# Minibinder against the bacterial ribonuclease P protein: design notes

The starting design is an 83-residue helical minibinder that sits against the protein component of bacterial ribonuclease P, the enzyme that trims the leader from precursor tRNAs. Every structure and every ranking below comes out of a computer model, and nobody has tested any of it at the bench.

Target sequence: MLPREERLCRRDDFLRLQKKGKMFRSRLLRLVVAPAPDEQRLAGFTVSKRISKKATERNRIKRRLRAAYRCFYPQVAKGVFLLFIAQDAIRDAGFEEIQRQIDRLLREAGLTTGAYAGTSVRTSD

Starting binder sequence: SPPSEEELREMLEELLFRILRKMGVNSSRVKEAIRMYSNENLIEHAKEILEVLKDEGNPKFKEDIKELERLIKELEEAVKASQ

Structure prediction before any mutation:
Amino acid sequence: MLPREERLCRRDDFLRLQKKGKMFRSRLLRLVVAPAPDEQRLAGFTVSKRISKKATERNRIKRRLRAAYRCFYPQVAKGVFLLFIAQDAIRDAGFEEIQRQIDRLLREAGLTTGAYAGTSVRTSD
Amino acid sequence: SPPSEEELREMLEELLFRILRKMGVNSSRVKEAIRMYSNENLIEHAKEILEVLKDEGNPKFKEDIKELERLIKELEEAVKASQ
């Protein structure tokens, strides 16, 4: 479980995502990204009852999503809200495939890139 | 003598890299990201991986789970003692 200061949990923050968010799609999941009001990086993870009626299975999927996202967390741009939304195909996916699709979605959103790894960030102190 | 906080951190990093490789994750970007964590955040990430391994129940990780539990506990204690 992400610490409270890293977890998207406020209704107002969720509504900001829905109003101002940009959506990025893959087979296993969708990513919605919106600007945050400060330099935080907040992430939320949703698994619909349409994917599974069993809360234990939904929590297992959510734990896999969260762990895979944490593989990239230190490299994610600050000042963003992130919402990861599971798609039906995620039930049969391995951890490595989830991790690869999160990597791709973050890159497509411009939140992590090879250029960022080689670029001095003048405002990142 | 018992390992230092820095030595425990390095041991936990190495274990996580081995576990992730066994899970199919073989990326220098992931290795670099893990090295960027504070000790506290590395512990939290390790706990999340531990939960995933326990959920899956694959016997090939049985010894990795035991080692991960031990190193998490030892590093937590070392971090707490230095505060």
């Amino acid at each position: 479980m992400l610490p409270r200061e890293e977890r998207l949990c406020r209704r107002d923050d969720f509504l900001r995502l829905q109003k101002k968010g940009k959506m990025f799609r893959s087979r296993l999941l969708r990513l919605v990204v919106a600007p945050a009001p400060d330099e935080q990086r907040l992430a939320g993870f949703t698994v619909s009852k349409r994917i599974s009626k069993k809360a234990t299975e939904r929590n297992r999927i959510k734990r896999r999503l969260r762990a895979a996202y944490r593989c990239f967390y230190p490299q994610v741009a600050k000042g963003v809200f992130l919402l990861f939304i599971a798609q039906d195909a995620i039930r049969d996916a391995g951890f490595e495939e989830i991790q690869r699709q999160i990597d791709r979605l973050l890159r497509e959103a411009g939140l992590t890139t090879g250029a960022y790894a080689g670029t001095s960030v003048r405002t990142s102190d | 003598s018992p390992p230092s906080e820095e030595e425990l951190r390095e041991m936990l990093e190495e274990l996580l890299f081995r576990i992730l490789r066994k899970m199919g994750v073989n990326s220098s970007r992931v290795k670099e990201a893990i090295r960027m964590y504070s000790n506290e955040n590395l512990i939290e990430h390790a706990k999340e991986i531990l939960e995933v391994l326990k959920d899956e129940g694959n016997p090939k990780f049985k010894e990795d789970i035991k080692e991960l539990e031990r190193l998490i506990k030892e590093l937590e204690e070392a971090v707490k003692a230095s505060q």

The modelled site on the target is rich in arginine, with Arg60, Arg63, Arg64, Arg66 and Arg70 along one side. Next to them lie Cys71, Phe72, Pro74 and Gln75, and further round come Phe95, Gln99 and Asp103. The binder's helix 3 turns acids toward the arginines: Glu48 pairs with target Arg70, Asp55 with Arg63 and Glu56 with Arg64. Its Met23 and Val25 rest against target Phe95, and its Val30 covers Cys71 and Phe72. Binder Arg29 forms a salt bridge with target Asp103, while binder Tyr37 hydrogen-bonds to Arg70.

Each round changes one or more binder residues in the best design so far, called the baseline.

## Round 1: L20I

The substitution L20I, in binder helix 1, ranks far lower than the baseline, which stays as it is. Leu20 only grazes target Cys71 and Phe95, and Ile20 only grazes Cys71 and Gln99. The visible losses are elsewhere: binder Tyr37 gives up its hydrogen bond to the Arg70 side chain and its contact with Tyr73, and binder Glu48 leaves Ala67. Such small direct contacts do not account for so large a drop.

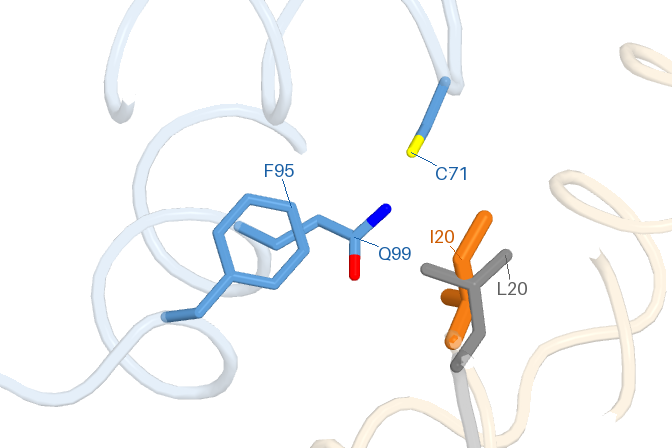
Close-up of L20I, with the old side chain in gray, the new one in orange, and target residues Cys71, Phe95 and Gln99 in blue. Only one of the repeated predictions is pictured each time, with dashes for its possible hydrogen bonds; the text counts only contacts that most of the models share.

## Round 2: A33S

With A33S, in binder helix 2, predicted binding is improved, and Ser33 joins the baseline. Ala33 rests on target Pro74 and Gln75. Ser33 keeps the Pro74 contact, and its side chain adds hydrogen bonds to the backbone of Cys71 and to Gln75. A small polar group probably suits this spot because it finds partners there without needing much room. Binder Ile49 also gains contact with Phe95, while binder Glu56 loses its salt bridge with Arg64.

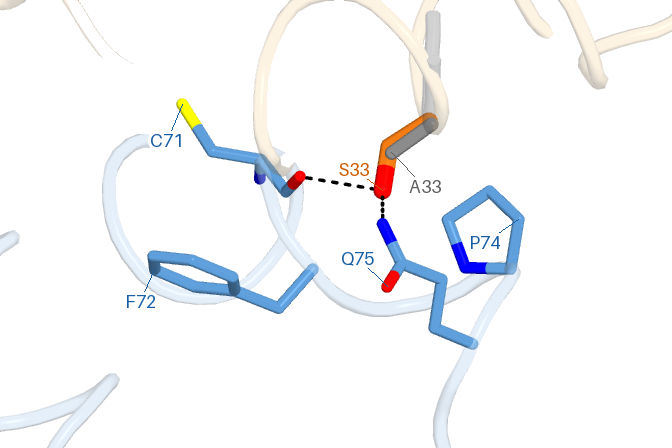
Close-up of A33S beside target residues Cys71, Phe72, Pro74 and Gln75.

## Round 3: E44M

E44M, in binder helix 3, leaves predicted binding about the same, so Glu44 stays in the baseline. Both the glutamate and the methionine lie against target Pro3, in the loop near the start of the target chain. The contact is alike before and after, which fits a position that has little influence on the prediction.

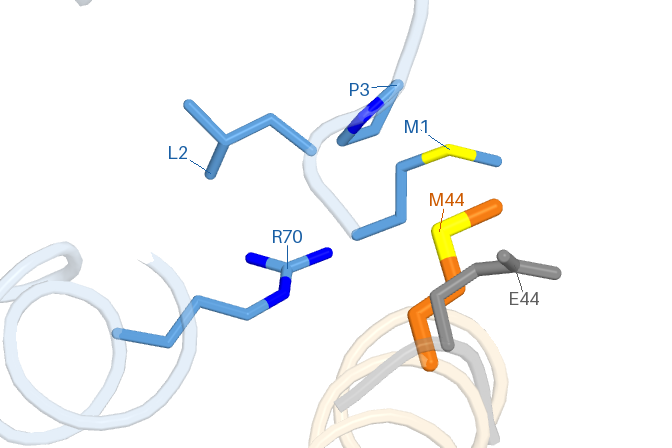
Close-up of E44M near target residues Met1, Leu2, Pro3 and Arg70.

## Round 4: S33T

S33T ranks lower, and the baseline keeps Ser33. Thr33 retains both of serine's hydrogen bonds, to the backbone of target Cys71 and to Gln75, and even adds contact with Cys71 and Phe72. Around it, however, binder Arg29 loses its contact with target Arg107 and its hydrogen bond to Thr112, and binder Val30 comes away from Phe72. The extra methyl group may crowd the site enough to disturb these neighbors.

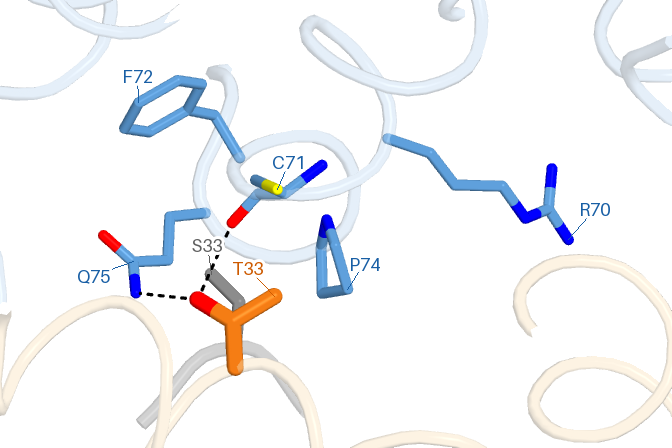
Close-up of S33T with target residues Arg70, Cys71, Phe72, Pro74 and Gln75.

## Round 5: V25L/Y37D/N41H

Taken together, V25L/Y37D/N41H is much less likely to bind, by the model, and none of the three is kept. In the baseline, binder Val25 touches target Phe95, Glu96 and Gln99, Tyr37 hydrogen-bonds to Arg70 and lies on Tyr73 and Pro74, and Asn41 makes only slight contact. The model does not settle on a placement for the new side chains, so their contacts cannot be read, and the drop cannot be assigned to any one substitution.

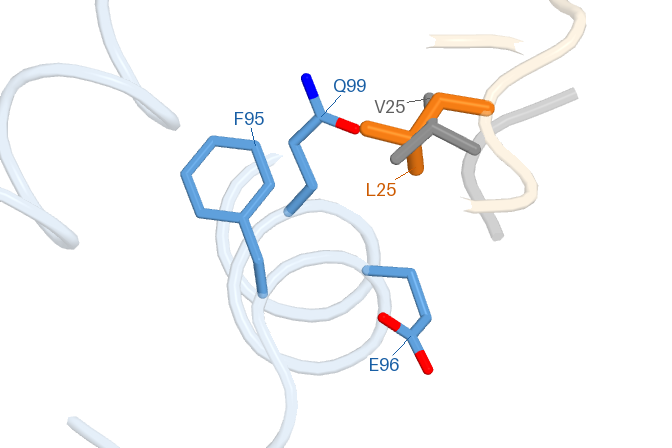
Close-up of V25L and target residues Phe95, Glu96 and Gln99.

## Round 6: V25T

V25T, in the loop before binder helix 2, is predicted to destabilize the complex, and Val25 stays. Thr25 still touches target Glu96 and Gln99 but no longer reaches Phe95, and binder Ile49 loses Phe95 too. Threonine is close to valine in size but more polar, so the likely reason is a poorer match to the aromatic ring.

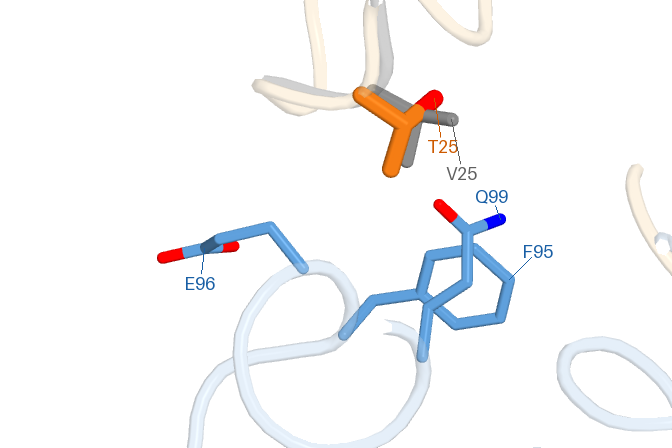
Close-up of V25T alongside target residues Phe95, Glu96 and Gln99.

## Round 7: R29Y/V30N/S33K

The modelled interface deteriorates badly with R29Y/V30N/S33K, three substitutions in binder helix 2, and the baseline is unchanged. Tyr29 loses the salt bridge that Arg29 makes with target Asp103. Asn30 only grazes Cys71 and Gln99, where Val30 covers Cys71 and Phe72, and Lys33 has none of serine's hydrogen bonds. Binder Glu48 gains a salt bridge with Arg66, which does not compensate. Losing the charge pair at Asp103 probably contributes, but the set does not isolate it.

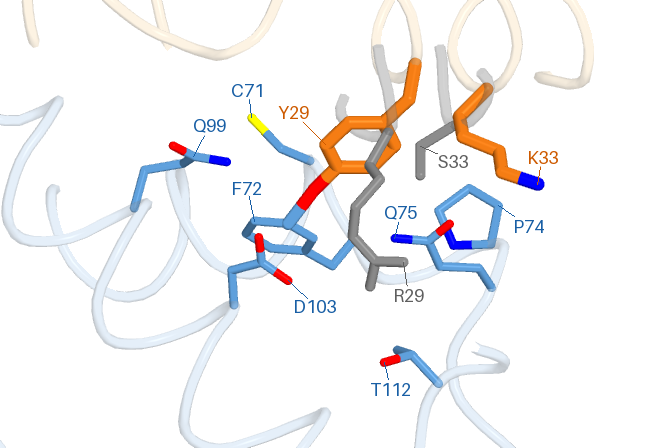
Close-up of R29Y and S33K with target residues Cys71, Phe72, Pro74, Gln75, Gln99, Asp103 and Thr112.

## Round 8: E44F

E44F ranks level with the baseline, which keeps Glu44. The phenylalanine spreads over target Met1, Leu2, Pro3 and Arg70, whereas the glutamate touches only Pro3. The added contact brings no predicted gain. As with methionine here, this edge of the interface seems to matter little to the model.

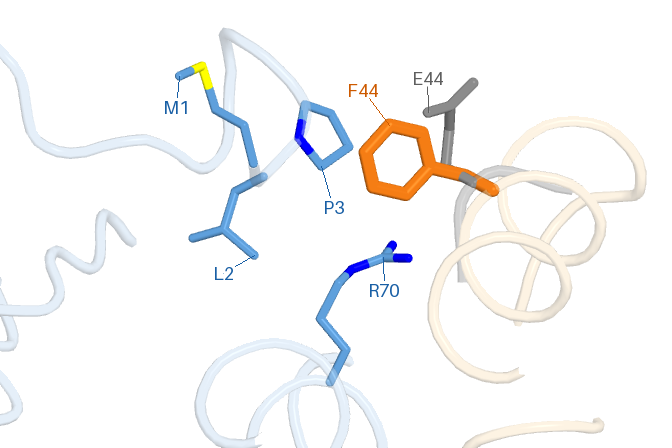
Close-up of E44F near target residues Met1, Leu2, Pro3 and Arg70.

## Round 9: L20Y/S33A/I49R

L20Y/S33A/I49R ranks far lower, and the baseline stands. Before the change, binder Ile49 rests on target Phe95, Ser33 hydrogen-bonds to Gln75 and the backbone of Cys71, and Leu20 makes slight contact. Afterward the model gives no trustworthy placement for any of the three. Putting a charged arginine where a greasy isoleucine meets Phe95 is a plausible problem, though the set cannot show it.

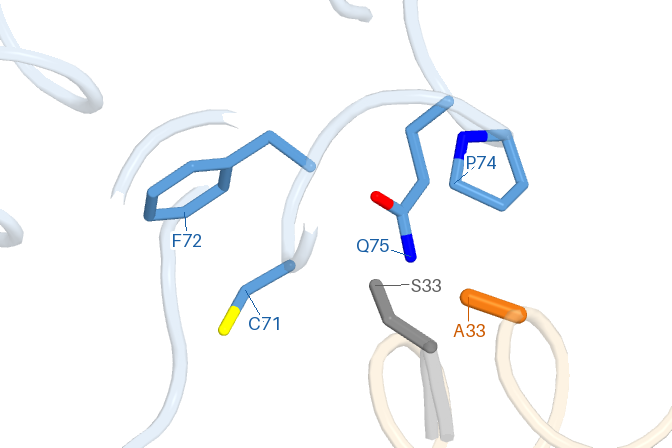
Close-up of S33A beside target residues Cys71, Phe72, Pro74 and Gln75.

## Round 10: R29A/E32R/S33A

For R29A/E32R/S33A, predicted binding is sharply reduced, and all three are dropped. Ala29 keeps the hydrogen bond from its own backbone to target Gln75 but loses everything the arginine side chain provides, including the salt bridge with Asp103. Arg32 finds no steady partner, and Ala33 touches Pro74 and Gln75 without serine's hydrogen bonds. The lost charge and polar contacts likely share the blame, in proportions the set leaves open.

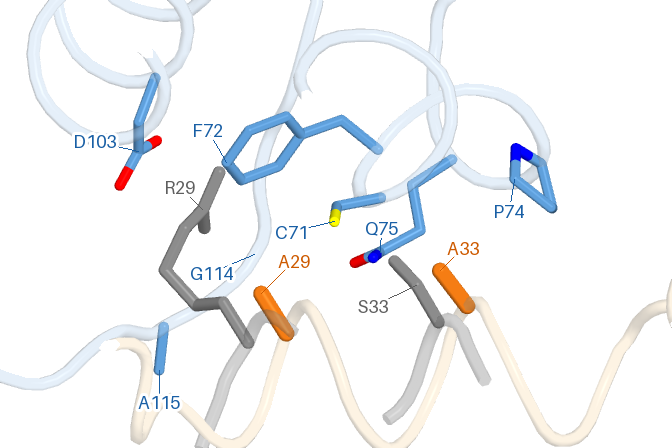
Close-up of R29A and S33A with target residues Cys71, Phe72, Pro74, Gln75, Asp103, Gly114 and Ala115.

## Round 11: D55F

D55F, in binder helix 3, ranks far lower, so Asp55 remains. Phe55 still lies against target Arg60 but loses the salt bridge with Arg63 and the backbone hydrogen bond to Arg60. Nearby binder acids Glu48, Glu51 and Glu56 pick up salt bridges with Arg66, Arg63 and Arg64, yet the ranking still falls. The probable reason is the loss of a negative charge among arginines.

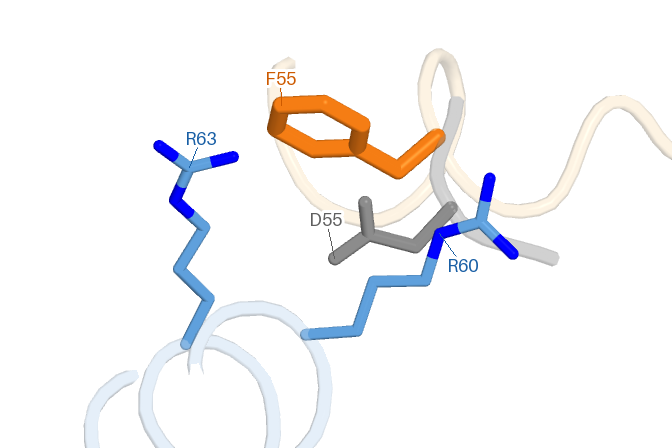
Close-up of D55F and target residues Arg60 and Arg63.

## Round 12: D55Y

By the model, D55Y is far less likely to bind, and the baseline holds. Tyr55 keeps contact with target Arg60 but, like phenylalanine, has no charge to pair with Arg63. Binder Glu48 and Glu51 also lose contacts with Ala67 and Arg63. Tyrosine's hydroxyl evidently does not stand in for the acid.

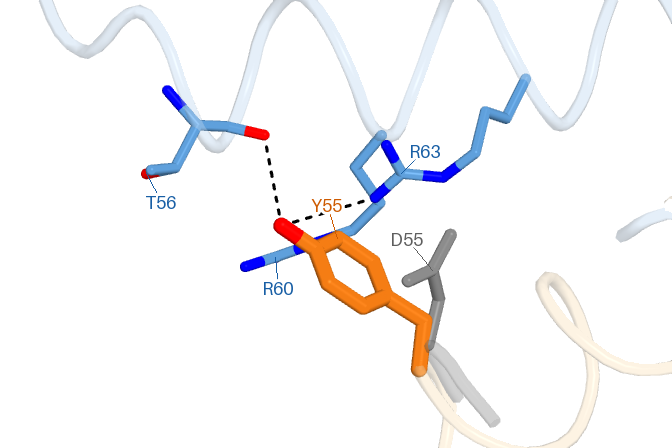
Close-up of D55Y near target residues Thr56, Arg60 and Arg63.

## Round 13: S27N/V30E/E32D

S27N/V30E/E32D is predicted to destabilize the complex, and the baseline carries on without it. Glu30 still touches target Cys71 but loses Phe72, and binder Ile49 loses Phe95. Positions 27 and 32 make at most slight contact before and after. Placing a charge where valine meets an aromatic ring is the likeliest weakness, although the three substitutions are not separated.

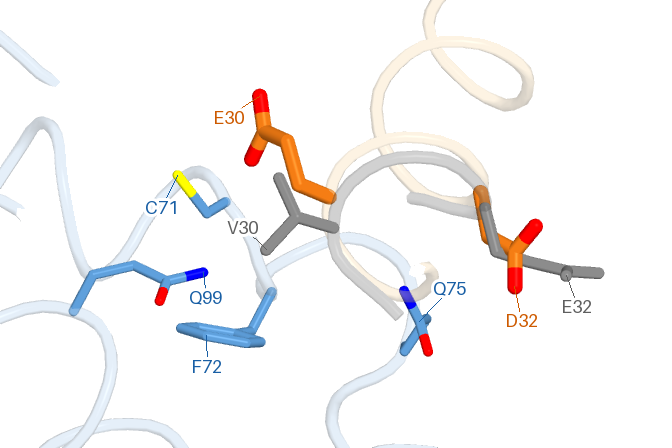
Close-up of V30E and E32D with target residues Cys71, Phe72, Gln75 and Gln99.

## Round 14: R29A/E44L/D55P

R29A/E44L/D55P ranks lower than the baseline, and none of it is kept. Ala29 again retains only its backbone hydrogen bond to target Gln75. Leu44 stays on Pro3, much as glutamate does, and Pro55 just brushes Arg63. Two salt bridges disappear, Arg29 with Asp103 and Asp55 with Arg63, which probably outweighs the new one between binder Glu56 and Arg64.

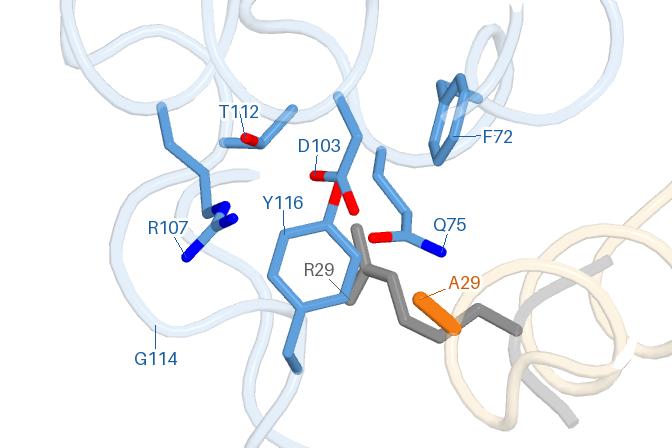
Close-up of R29A with target residues Phe72, Gln75, Asp103, Arg107, Thr112, Gly114 and Tyr116.

## Round 15: E56K

Predicted binding is reduced by E56K, near the end of the binder's contact surface on helix 3, and Glu56 stays. The glutamate makes only light contact with target Arg60, Arg64 and Phe95 in this baseline, and Lys56 makes no steady contact at all. Reversing the charge beside two arginines likely introduces repulsion.

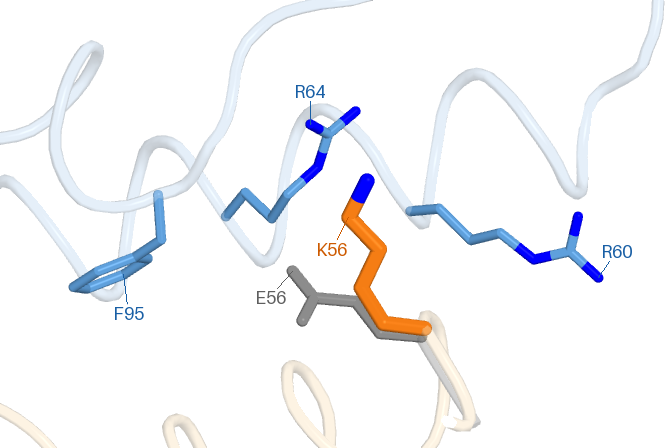
Close-up of E56K and target residues Arg60, Arg64 and Phe95.

## Round 16: Y37A/E40Y/E48D

The modelled interface improves with Y37A/E40Y/E48D, and all three substitutions enter the baseline. Ala37 gives up Tyr37's hydrogen bonds to target Arg70 and its contact with Tyr73. In exchange, Tyr40 lies on Leu2 and Pro3, which Glu40 does not reach, and Asp48 forms salt bridges with both Arg66 and Arg70, where Glu48 pairs only with Arg70. Binder Glu56 also regains its salt bridge with Arg64. The second charge pair at Asp48 may help, but the trio shares the credit.

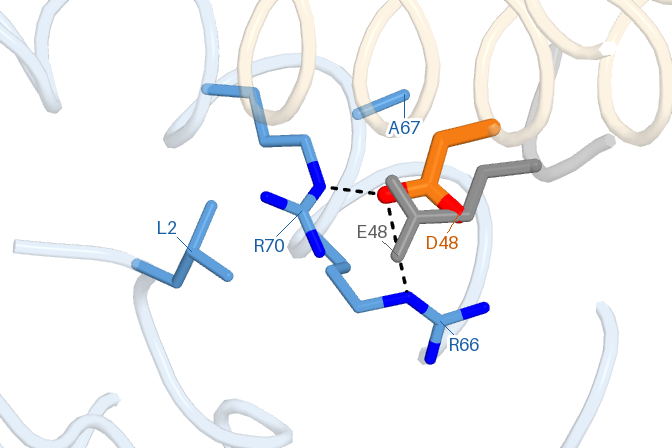
Close-up of E48D with target residues Leu2, Arg66, Ala67 and Arg70.

## Round 17: V25L/R29T/N41W

V25L/R29T/N41W ranks far lower, and the baseline is kept. The whole binder shifts on the target, so contacts compare only loosely. Leu25 moves from Phe95, Glu96 and Gln99 to Cys71, Thr29 touches Gln75 and Tyr116 without a salt bridge to Asp103, and Trp41 trades Tyr73 for Arg70. Binder Val30 leaves both Cys71 and Phe72. Loss of the charge at position 29 may contribute, but the set does not isolate it.

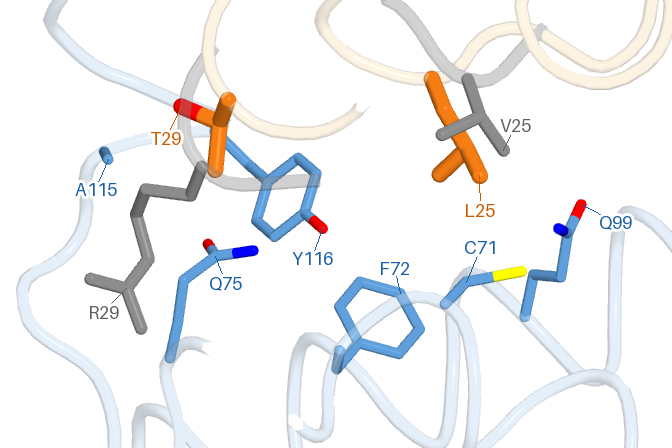
Close-up of R29T and V25L, with the old binder laid onto the new pose, near target residues Cys71, Phe72, Gln75, Gln99, Ala115 and Tyr116.

## Round 18: S28K/Y40E/H45I

With S28K/Y40E/H45I, predicted binding is essentially unchanged, and the baseline stays as it is. Lys28, like Ser28, has no steady target contact. Glu40 loses Tyr40's hold on target Leu2 and Pro3, and Ile45 keeps contact with Arg70 and Cys71 but not histidine's hydrogen bond to the backbone of Ala67. These losses carry no net cost in the model, though opposing effects could be hidden within the set.

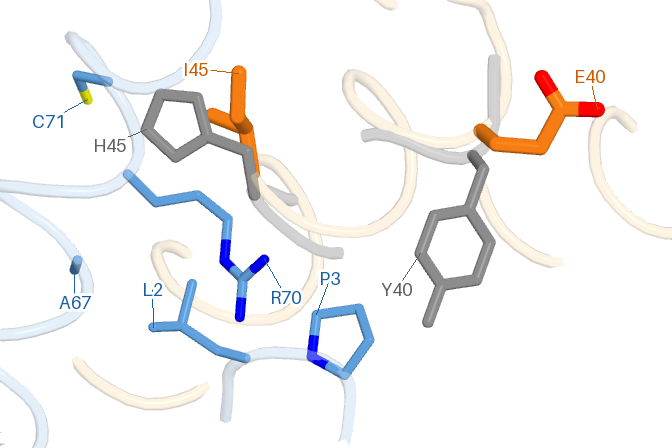
Close-up of H45I and Y40E beside target residues Leu2, Pro3, Ala67, Arg70 and Cys71.

## Round 19: L20Y/S33N/N41D

L20Y/S33N/N41D ranks lower, and the baseline is retained. Tyr20 gains contact with target Phe95, but binder Val25 loses it. Asn33 hydrogen-bonds to Gln75 and to the backbone of Cys71, and Asp41 only grazes Tyr73. The contacts at position 33 look sound, so they do not explain the result, and the set leaves the cause open.

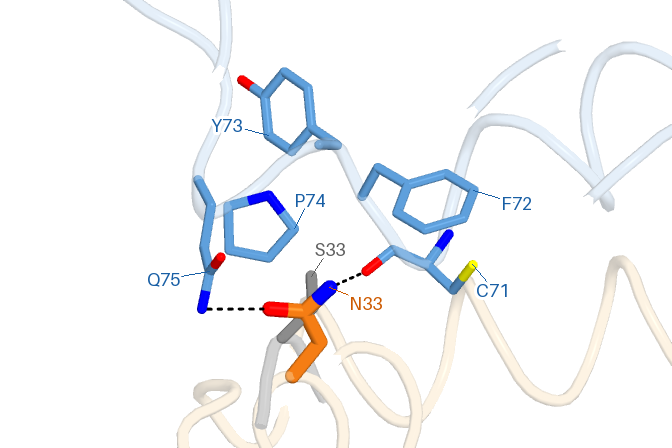
Close-up of S33N with target residues Cys71, Phe72, Tyr73, Pro74 and Gln75.

## The best design

The best design overall is the start plus A33S/Y37A/E40Y/E48D. It ranks far above the starting design, and its interface is modelled with confidence.

Final binder sequence: SPPSEEELREMLEELLFRILRKMGVNSSRVKESIRMASNYNLIEHAKDILEVLKDEGNPKFKEDIKELERLIKELEEAVKASQ

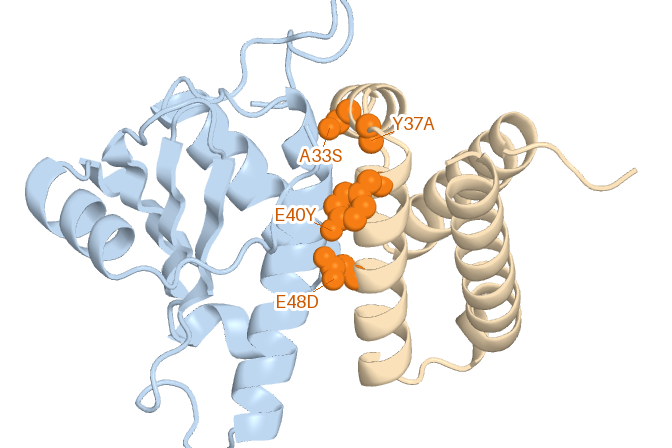
The whole final complex, with the target in pale blue, the binder in pale orange, and the side chains that differ from the start as orange spheres.

## What this target wants from a binder

The predictions favor acids on binder helix 3 facing the target's arginines. Asp55 has the clearest support, since phenylalanine and tyrosine each rank far lower there on their own. Glu56 should also stay negative, as lysine alone ranks lower. Asp48, which reaches Arg66 and Arg70, belongs to a favorable trio but is not proven by itself.

Near Phe95, the model prefers a compact, greasy residue at position 25, where valine outranks threonine. Leucine appears there only in sets that do badly. Position 20 favors leucine over isoleucine, for reasons the contacts do not show. At position 33, a small polar serine does best: alanine and threonine both rank lower in direct comparisons, so hydrogen bonds help but extra bulk does not.

Arg29, facing Asp103, and Val30, on Cys71 and Phe72, look worth keeping. Every set that replaces either one ranks lower, though neither is tested alone. Tyr37 can be given up, at least alongside Tyr40 and Asp48. Position 44 is tolerant, with methionine and phenylalanine matching glutamate, so added contact near the start of the target chain is a poor place to look for gains. Above all, the predictions advise against removing or reversing charges opposite the arginines, and against judging a substitution by its number of contacts alone.